Student: Which surface of this ester cyclase from Burkholderiales does the nanobody cover?

Target: MWHTFEQVLRPALSGLRVELHEQLCDGDKVTTRKTIHGVHTGTLAGIAATGRKVAIDAIDIVRVRDGRYVEHWGLNTLQATLAGLRT

Starting nanobody: QVQLQESGGGLVQAGGSLRLSCAASRSIDRFFMMNWYRQPPGMQRELVATILKLGTTKYADSVKGRFTISRDRARNTVYLQMNSLKPEDTGVYYCNAQTYDFLSGEADAYWGQGTQVTVSS

Backbone model:
Amino acid sequence: MWHTFEQVLRPALSGLRVELHEQLCDGDKVTTRKTIHGVHTGTLAGIAATGRKVAIDAIDIVRVRDGRYVEHWGLNTLQATLAGLRT
Amino acid sequence: QVQLQESGGGLVQAGGSLRLSCAASRSIDRFFMMNWYRQPPGMQRELVATILKLGTTKYADSVKGRFTISRDRARNTVYLQMNSLKPEDTGVYYCNAQTYDFLSGEADAYWGQGTQVTVSS
């Protein structure tokens, strides 16, 4: 998931930055809500550059054991963002 | 590479207090999470306290109300204030930090060498 996300976004978005909104902790799990910002200056999932600003929201849950991440689950709004760029 | 160095351990009477420090060789703003662990004699290492990048804290039940994790970003240091110490708090205390690359999803973990805390009855 993360590897594919980086490979898709890095060549297509300029000015990439991540805005962290909140973090929650329960047991050995950490939840992070964030937004990835950029400008659509390259081809993104087959969509030619539009010059538009994009904001991709994401929620991630990680499990931490003995000081390292051992599980990851996440959702994001990439598909909704792509649909918006086609219009 | 990140290096973590703990200090502030020692011998203390039950009911006493200690403040542990964990100095990082790099900006602690890089860390998504910093933790204190402890390893009691003959036991497995256990999580004591957590501070997340945005400031959320969490504590093991055994230390709630007695221990406080905090940080000083200007000094790249995380602290553990330990009050009302008990003999059961005896152990080696380790600082742990984790980085997170938002684009690749890669995470790395770093550990200090540990500092001994001994609480006598």
């Amino acid at each position: 998931m993360w590897h594919t996300f980086e490979q898709v976004l890095r060549p297509a978005l300029s000015g990439l930055r991540v805005e962290l909104h909140e973090q929650l902790c329960d047991g050995d799990k950490v939840t992070t809500r964030k937004t990835i910002h950029g400008v659509h200056t390259g081809t993104l999932a087959g969509i030619a550059a539009t010059g538009r600003k994009v904001a991709i929201d994401a929620i991630d849950i990680v499990r931490v054991r003995d000081g390292r991440y051992v599980e990851h689950w996440g959702l994001n709004t990439l598909q909704a963002t792509l649909a918006g760029l086609r219009t | 590479q990140v290096q973590l160095q703990e200090s502030g351990g020692g011998l203390v009477q039950a009911g006493g207090s200690l403040r542990l420090s964990c100095a990082a060789s790099r900006s602690i703003d890089r860390f998504f999470m910093m933790n204190w662990y402890r390893q009691p004699p003959g036991m497995q290492r256990e999580l004591v306290a957590t501070i997340l990048k945005l400031g959320t804290t969490k504590y093991a039940d055994s230390v709630k109300g007695r221990f406080t994790i905090s940080r000083d970003r200007a000094r790249n240091t995380v602290y553990l204030q330990m009050n009302s110490l008990k003999p059961e708090d005896t152990g080696v205390y380790y600082c742990n930090a984790q980085t997170y690359d938002f684009l690749s999803g890669e995470a790395d973990a770093y550990w200090g060498q540990g500092t001994q805390v001994t609480v006598s009855s």

Tutor: Mostly the target's strands, including L20, Q23, V30, V64 and Y69, plus the loop at D66 and G67 and a helix at E6. Numbering runs sequentially along each chain, without an antibody scheme. All structures and outcomes here are computed, not measured. Each step makes one swap in the template, the best design so far.

Student: The binder's L103, in CDR3, touches the target's E6 and L16, with a backbone hydrogen bond to E6. With L103I, would binding get stronger?

Tutor: No, it is predicted to stay about the same, so the template stands. Isoleucine loses the hydrogen bond but reaches the target's V18, and the binder's D101 gains a salt bridge to R10. These changes may cancel.

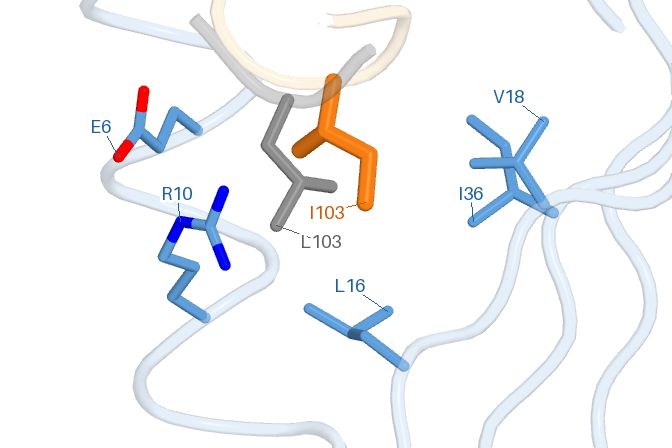
L103I near the target's E6, L16 and V18, with the old side chain gray, the new one orange and target residues blue. Here and below, any dashes link polar atoms that lie close in one sampled model; only those that persist from model to model count as bonds in the text.

Student: In CDR3, N96 rests on the target's G67 and hydrogen-bonds to its backbone. What does N96D do to the strength of the complex?

Tutor: It weakens it in the prediction, and no reliable pose emerges. Aspartate lacks the amide's hydrogen bond donor and brings a negative charge near the target's D66; either could be responsible.

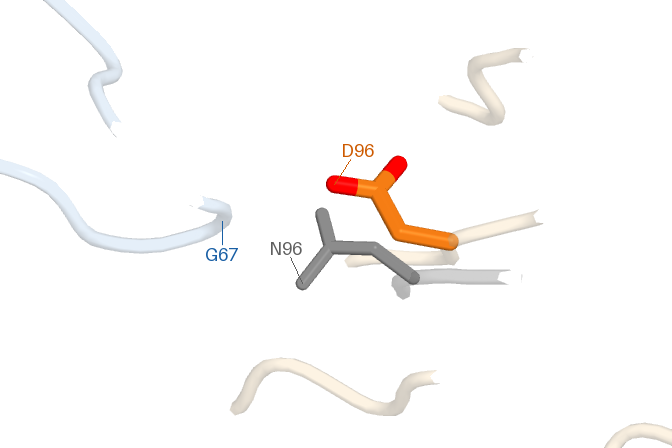
N96D beside the target's G67.

Student: A109, also in CDR3, only grazes the target's G67 and R68. Does A109G enhance binding?

Tutor: Yes, predicted binding improves, and this becomes the template. Glycine still brushes G67, while the binder's Y37 loses its packing on G67 and Q98 its packing on R68. That doesn't explain the gain; perhaps the loop settles better without the methyl group.

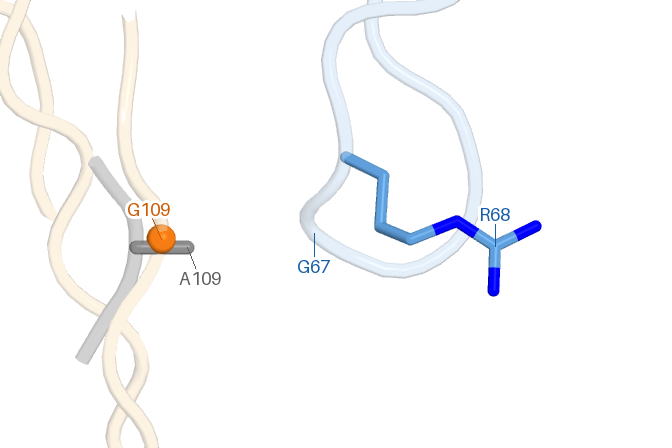
A109G near the target's G67 and R68.

Student: L52 in CDR2 lies against the target's Q23 and V30. What happens with L52I?

Tutor: Binding probably deteriorates, by the prediction. Isoleucine keeps both contacts, but the binder's F102 loses the target's V18. Branching nearer the backbone may shift the fit slightly.

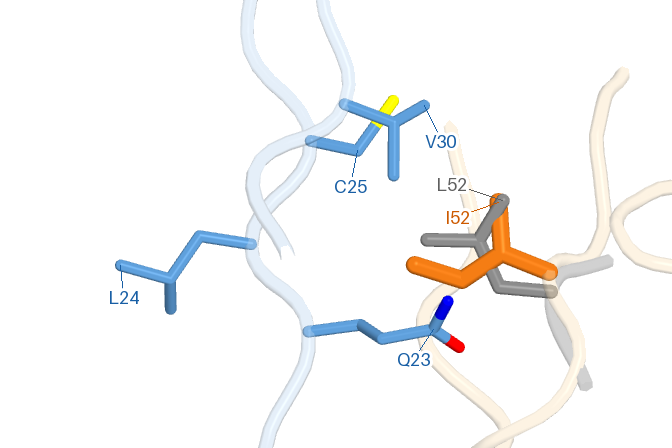
L52I beside the target's Q23 and V30.

Student: For that same leucine on Q23 and V30, is L52F affinity-enhancing, affinity-reducing or neutral?

Tutor: Strongly affinity-reducing, as modelled, with no trustworthy pose. The ring is probably too bulky. With isoleucine also doing worse, leucine's shape seems to matter, so it stays.

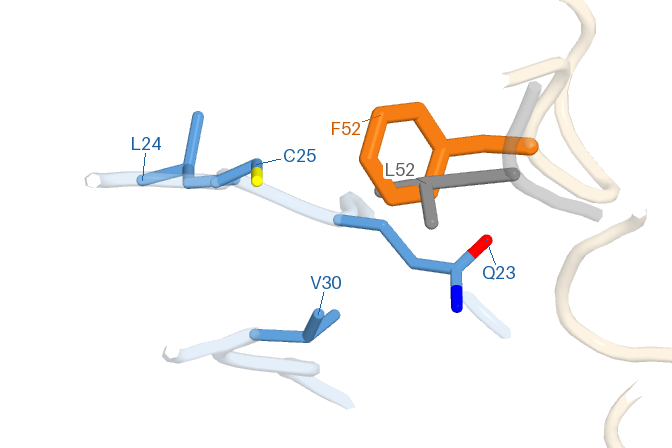
L52F with the target's Q23, C25 and V30.

Student: The template's G109 just skims the target's G67. What is your best estimate for G109L?

Tutor: It weakens binding greatly, by this estimate, and the complex has no dependable arrangement. Glycine beats both alanine and leucine, suggesting that this spot has little room or needs a flexible backbone.

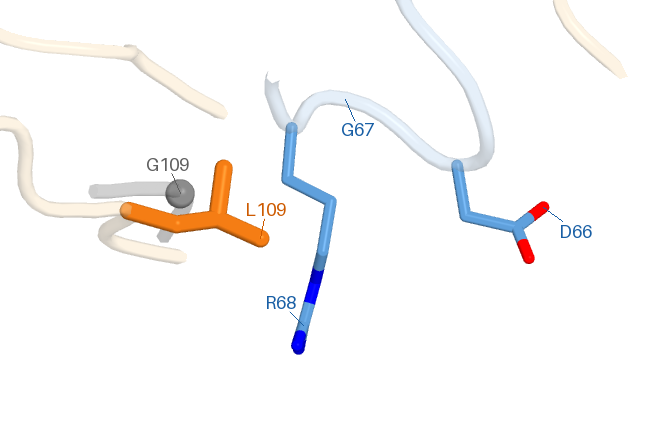
G109L near the target's D66, G67 and R68.

Student: M33 in CDR1 sits on the target's V64. Would M33F make binding stronger?

Tutor: No, it is expected to weaken sharply. The ring touches V30, V64 and Y69, but the binder's F32 loses V62, and F102 loses its backbone hydrogen bond to K34. A rigid ring may displace neighbors that flexible methionine accommodates.

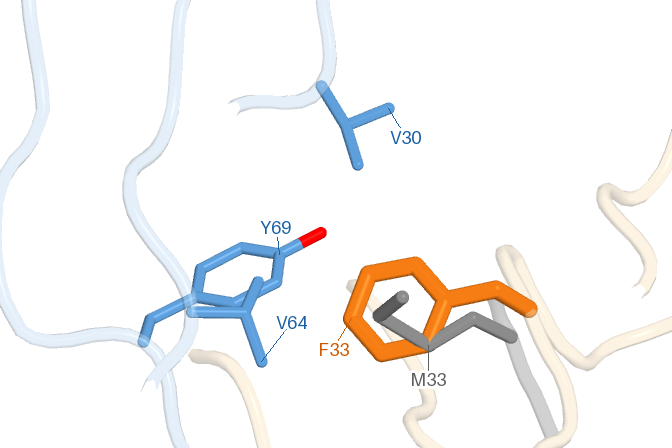
M33F among the target's V30, V64 and Y69.

Student: L54 in CDR2 covers the target's L20, E22 and Q23, with a backbone hydrogen bond to Q23. What does L54I do to the complex?

Tutor: It lowers the computed strength. The hydrogen bond survives, but contact with L20 goes, probably costing some hydrophobic burial.

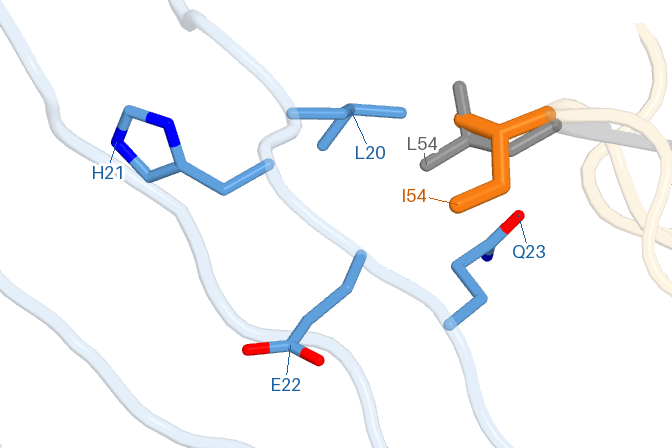
L54I along the target's L20, E22 and Q23.

Student: Does L54V, replacing that same leucine over L20, E22 and Q23, enhance binding?

Tutor: No, it reduces predicted binding. Valine keeps L20 and the bond to Q23 but misses E22. Apparently neither substitute spans this stretch as leucine does, so the template keeps L54.

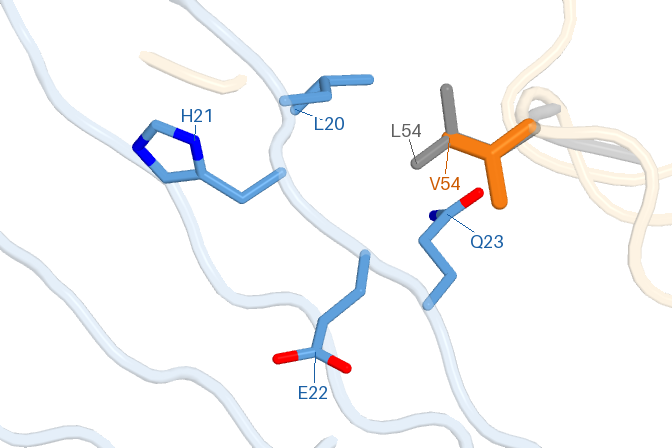
L54V along the target's L20, E22 and Q23.

Student: F32 in CDR1 nestles against the target's V30, V62 and Y69. What happens with F32V?

Tutor: Modelled binding probably deteriorates. Valine retains only Y69. The binder's M33 picks up Y69 and Y37 regains G67, but that seems not to make up for uncovering two hydrophobic valines.

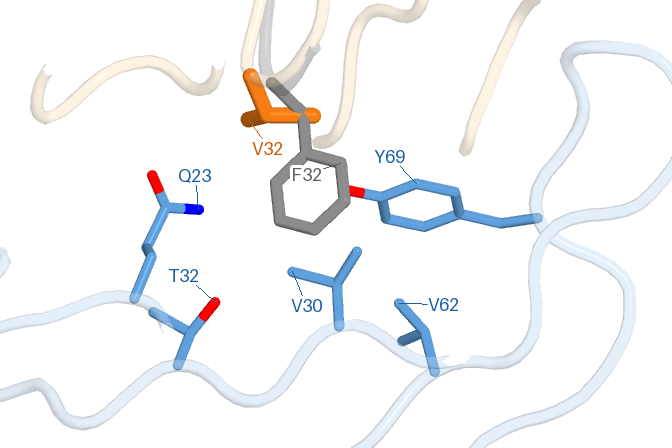
F32V facing the target's V30, V62 and Y69.

Student: K53 in CDR2 leans on the target's L20 and makes a backbone hydrogen bond to Q23. How would you categorise K53L?

Tutor: Affinity-reducing, in the prediction. Leucine keeps both interactions, so the contacts leave the loss unexplained. Lysine's charge might suit a target with acidic residues such as E22 nearby.

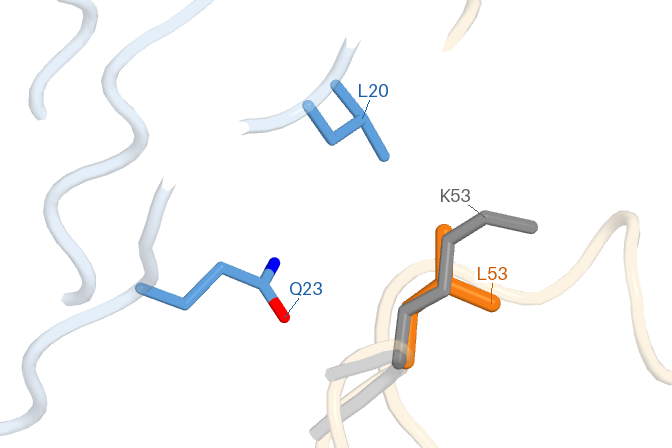
K53L beside the target's L20 and Q23.

Student: Back to the binder's F32, on V30, V62 and Y69. Would you estimate that F32D strengthens, weakens or preserves binding?

Tutor: Weakens, by this estimate. Aspartate hardly reaches the target's Q23 and Y69, and the binder's F102 comes away from L20 and T32. Like valine, it probably leaves the hydrophobic patch underfilled, so phenylalanine stays.

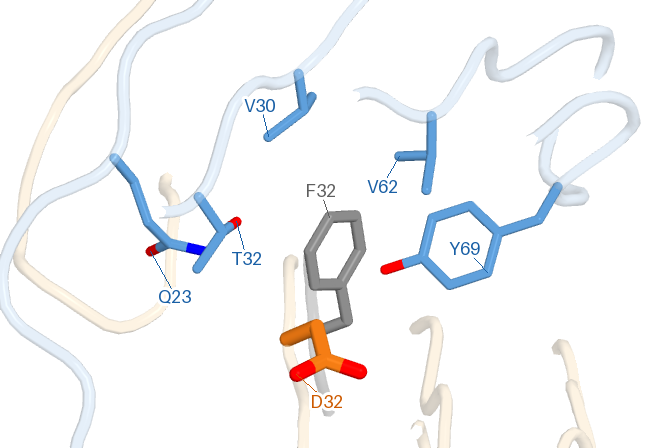
F32D facing the target's Q23, V30, V62 and Y69.

Student: The binder's L54 still spans L20, E22 and Q23. Would L54Q strengthen binding?

Tutor: No, predicted binding drops steeply, and no convincing pose appears. A polar amide is presumably a poor cover for L20. This position seems to need both leucine's shape and its nonpolar character.

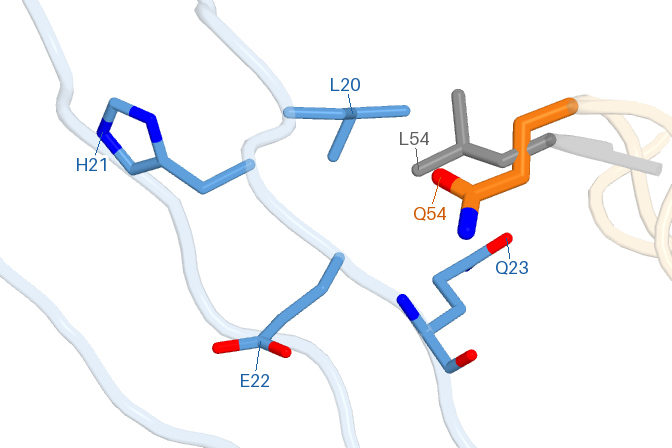
L54Q with the target's L20, E22 and Q23.

Student: In this template, L103 touches the target's E6, L16, V18 and I36 and keeps its backbone bond to E6. What does L103R do to the complex?

Tutor: Nothing notable to its predicted strength, so the template stands, but the pose shifts. Arginine packs only against E6, near the like charges of R10 and K34. The binder's F32 trades V62 and Y69 for L20 and T32, and L54 gains H21. That rearrangement may offset the losses.

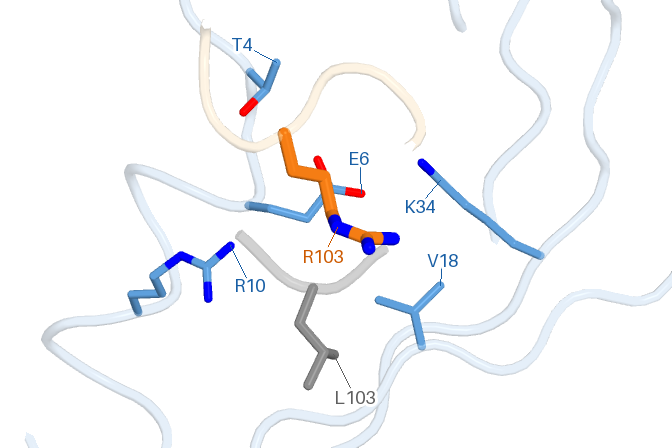
L103R near the target's E6, R10 and K34, with the old binder laid onto the new pose.

Student: S104 in CDR3 touches the target's E6. Does S104R enhance binding?

Tutor: Yes, computed binding improves, and the swap joins the template. R104 makes a backbone hydrogen bond to Q7 and lies against R10 despite their like charges. The binder's D101 is no longer close to E6, although F102 loses T32 and its bond to K34. The new helix contacts and reduced acid-to-acid repulsion may account for the gain.

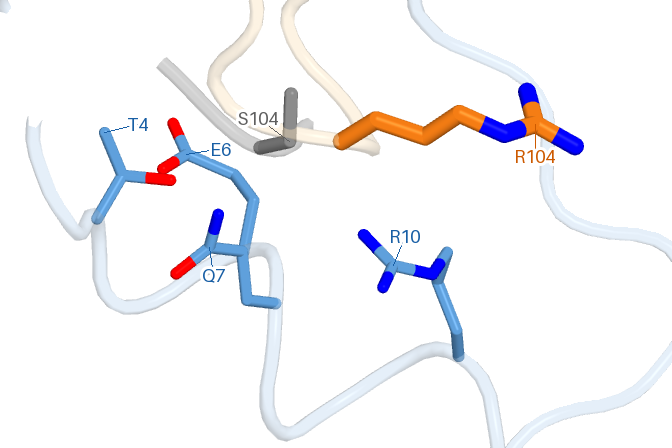
S104R by the target's E6, Q7 and R10.

Student: A107 in CDR3 rests on the target's Y69. What happens with A107G?

Tutor: Binding probably improves, as modelled, making this the template. Glycine scarcely touches Y69, but the binder's Y100 gains V62, and K58 gains D26 and G27. R104 moves away from R10's charge and loses its bond to Q7, while Y37 loses its bond to G67. A more pliable CDR3 may let the binder reseat.

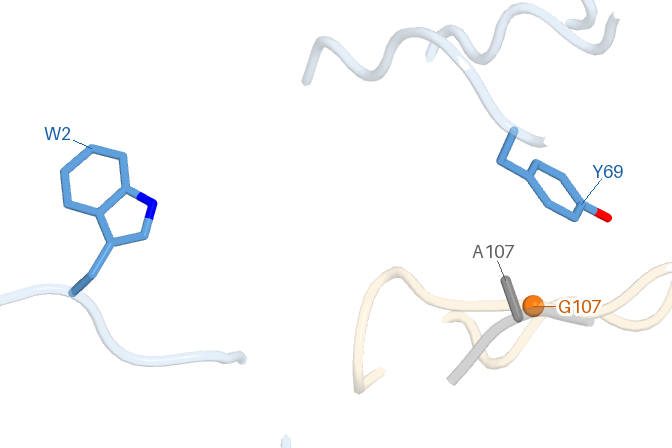
A107G near the target's W2 and Y69.

Student: L103 now contacts the target's F5, E6, L16, V18 and I36, with backbone hydrogen bonds to F5 and E6. Which category fits L103H?

Tutor: Affinity-reducing, by a large predicted margin. Histidine holds no stable contact with the target, and the binder's R104 loses E6. A rigid, polar ring may suit this hydrophobic site poorly. Polarity alone cannot be the explanation, since flexible arginine is tolerated, though in an earlier template and a shifted pose.

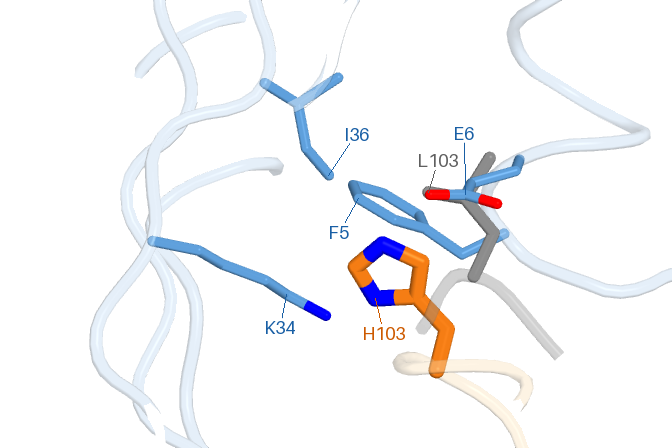
L103H near the target's F5, E6 and I36, with the old binder laid onto the new pose.

Student: Which design comes out best overall?

Tutor: The one carrying A109G, S104R and A107G, all in CDR3. It is predicted to bind far better than the start, with a confidently modelled interface.

Final nanobody: QVQLQESGGGLVQAGGSLRLSCAASRSIDRFFMMNWYRQPPGMQRELVATILKLGTTKYADSVKGRFTISRDRARNTVYLQMNSLKPEDTGVYYCNAQTYDFLRGEGDGYWGQGTQVTVSS

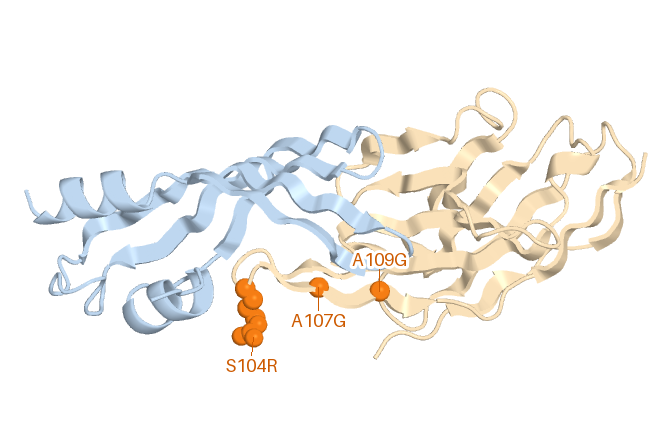
The whole final complex, with the target pale blue, the binder pale orange and side chains that differ from the start as orange spheres.

Student: So what does this target want from a binder?

Tutor: The predictions favor well-fitted hydrophobic side chains over its strands. That means the binder's F32 on the target's V30, V62 and Y69, flexible M33 on V30 and V64, and leucines at 52 and 54 around Q23. K53 is preferred to leucine there. F102 and L103 cover the patch around the target's V18, with position 103 tolerating some substitutes.

Polar contacts complete the modelled interface: CDR2 hydrogen-bonds to the target's Q23, the binder's Q98 to G67 and Y100 to H72, while framework R45 forms a salt bridge with D66. Within CDR3, the predictions favor arginine at 104, beside the target's helix, and glycines at 107 and 109.

They argue against rings at binder positions 33 and 52, bulk at 109, isoleucine at 52 or 54, valine at 32 or 54, aspartate at 32 or 96, glutamine at 54 and histidine at 103.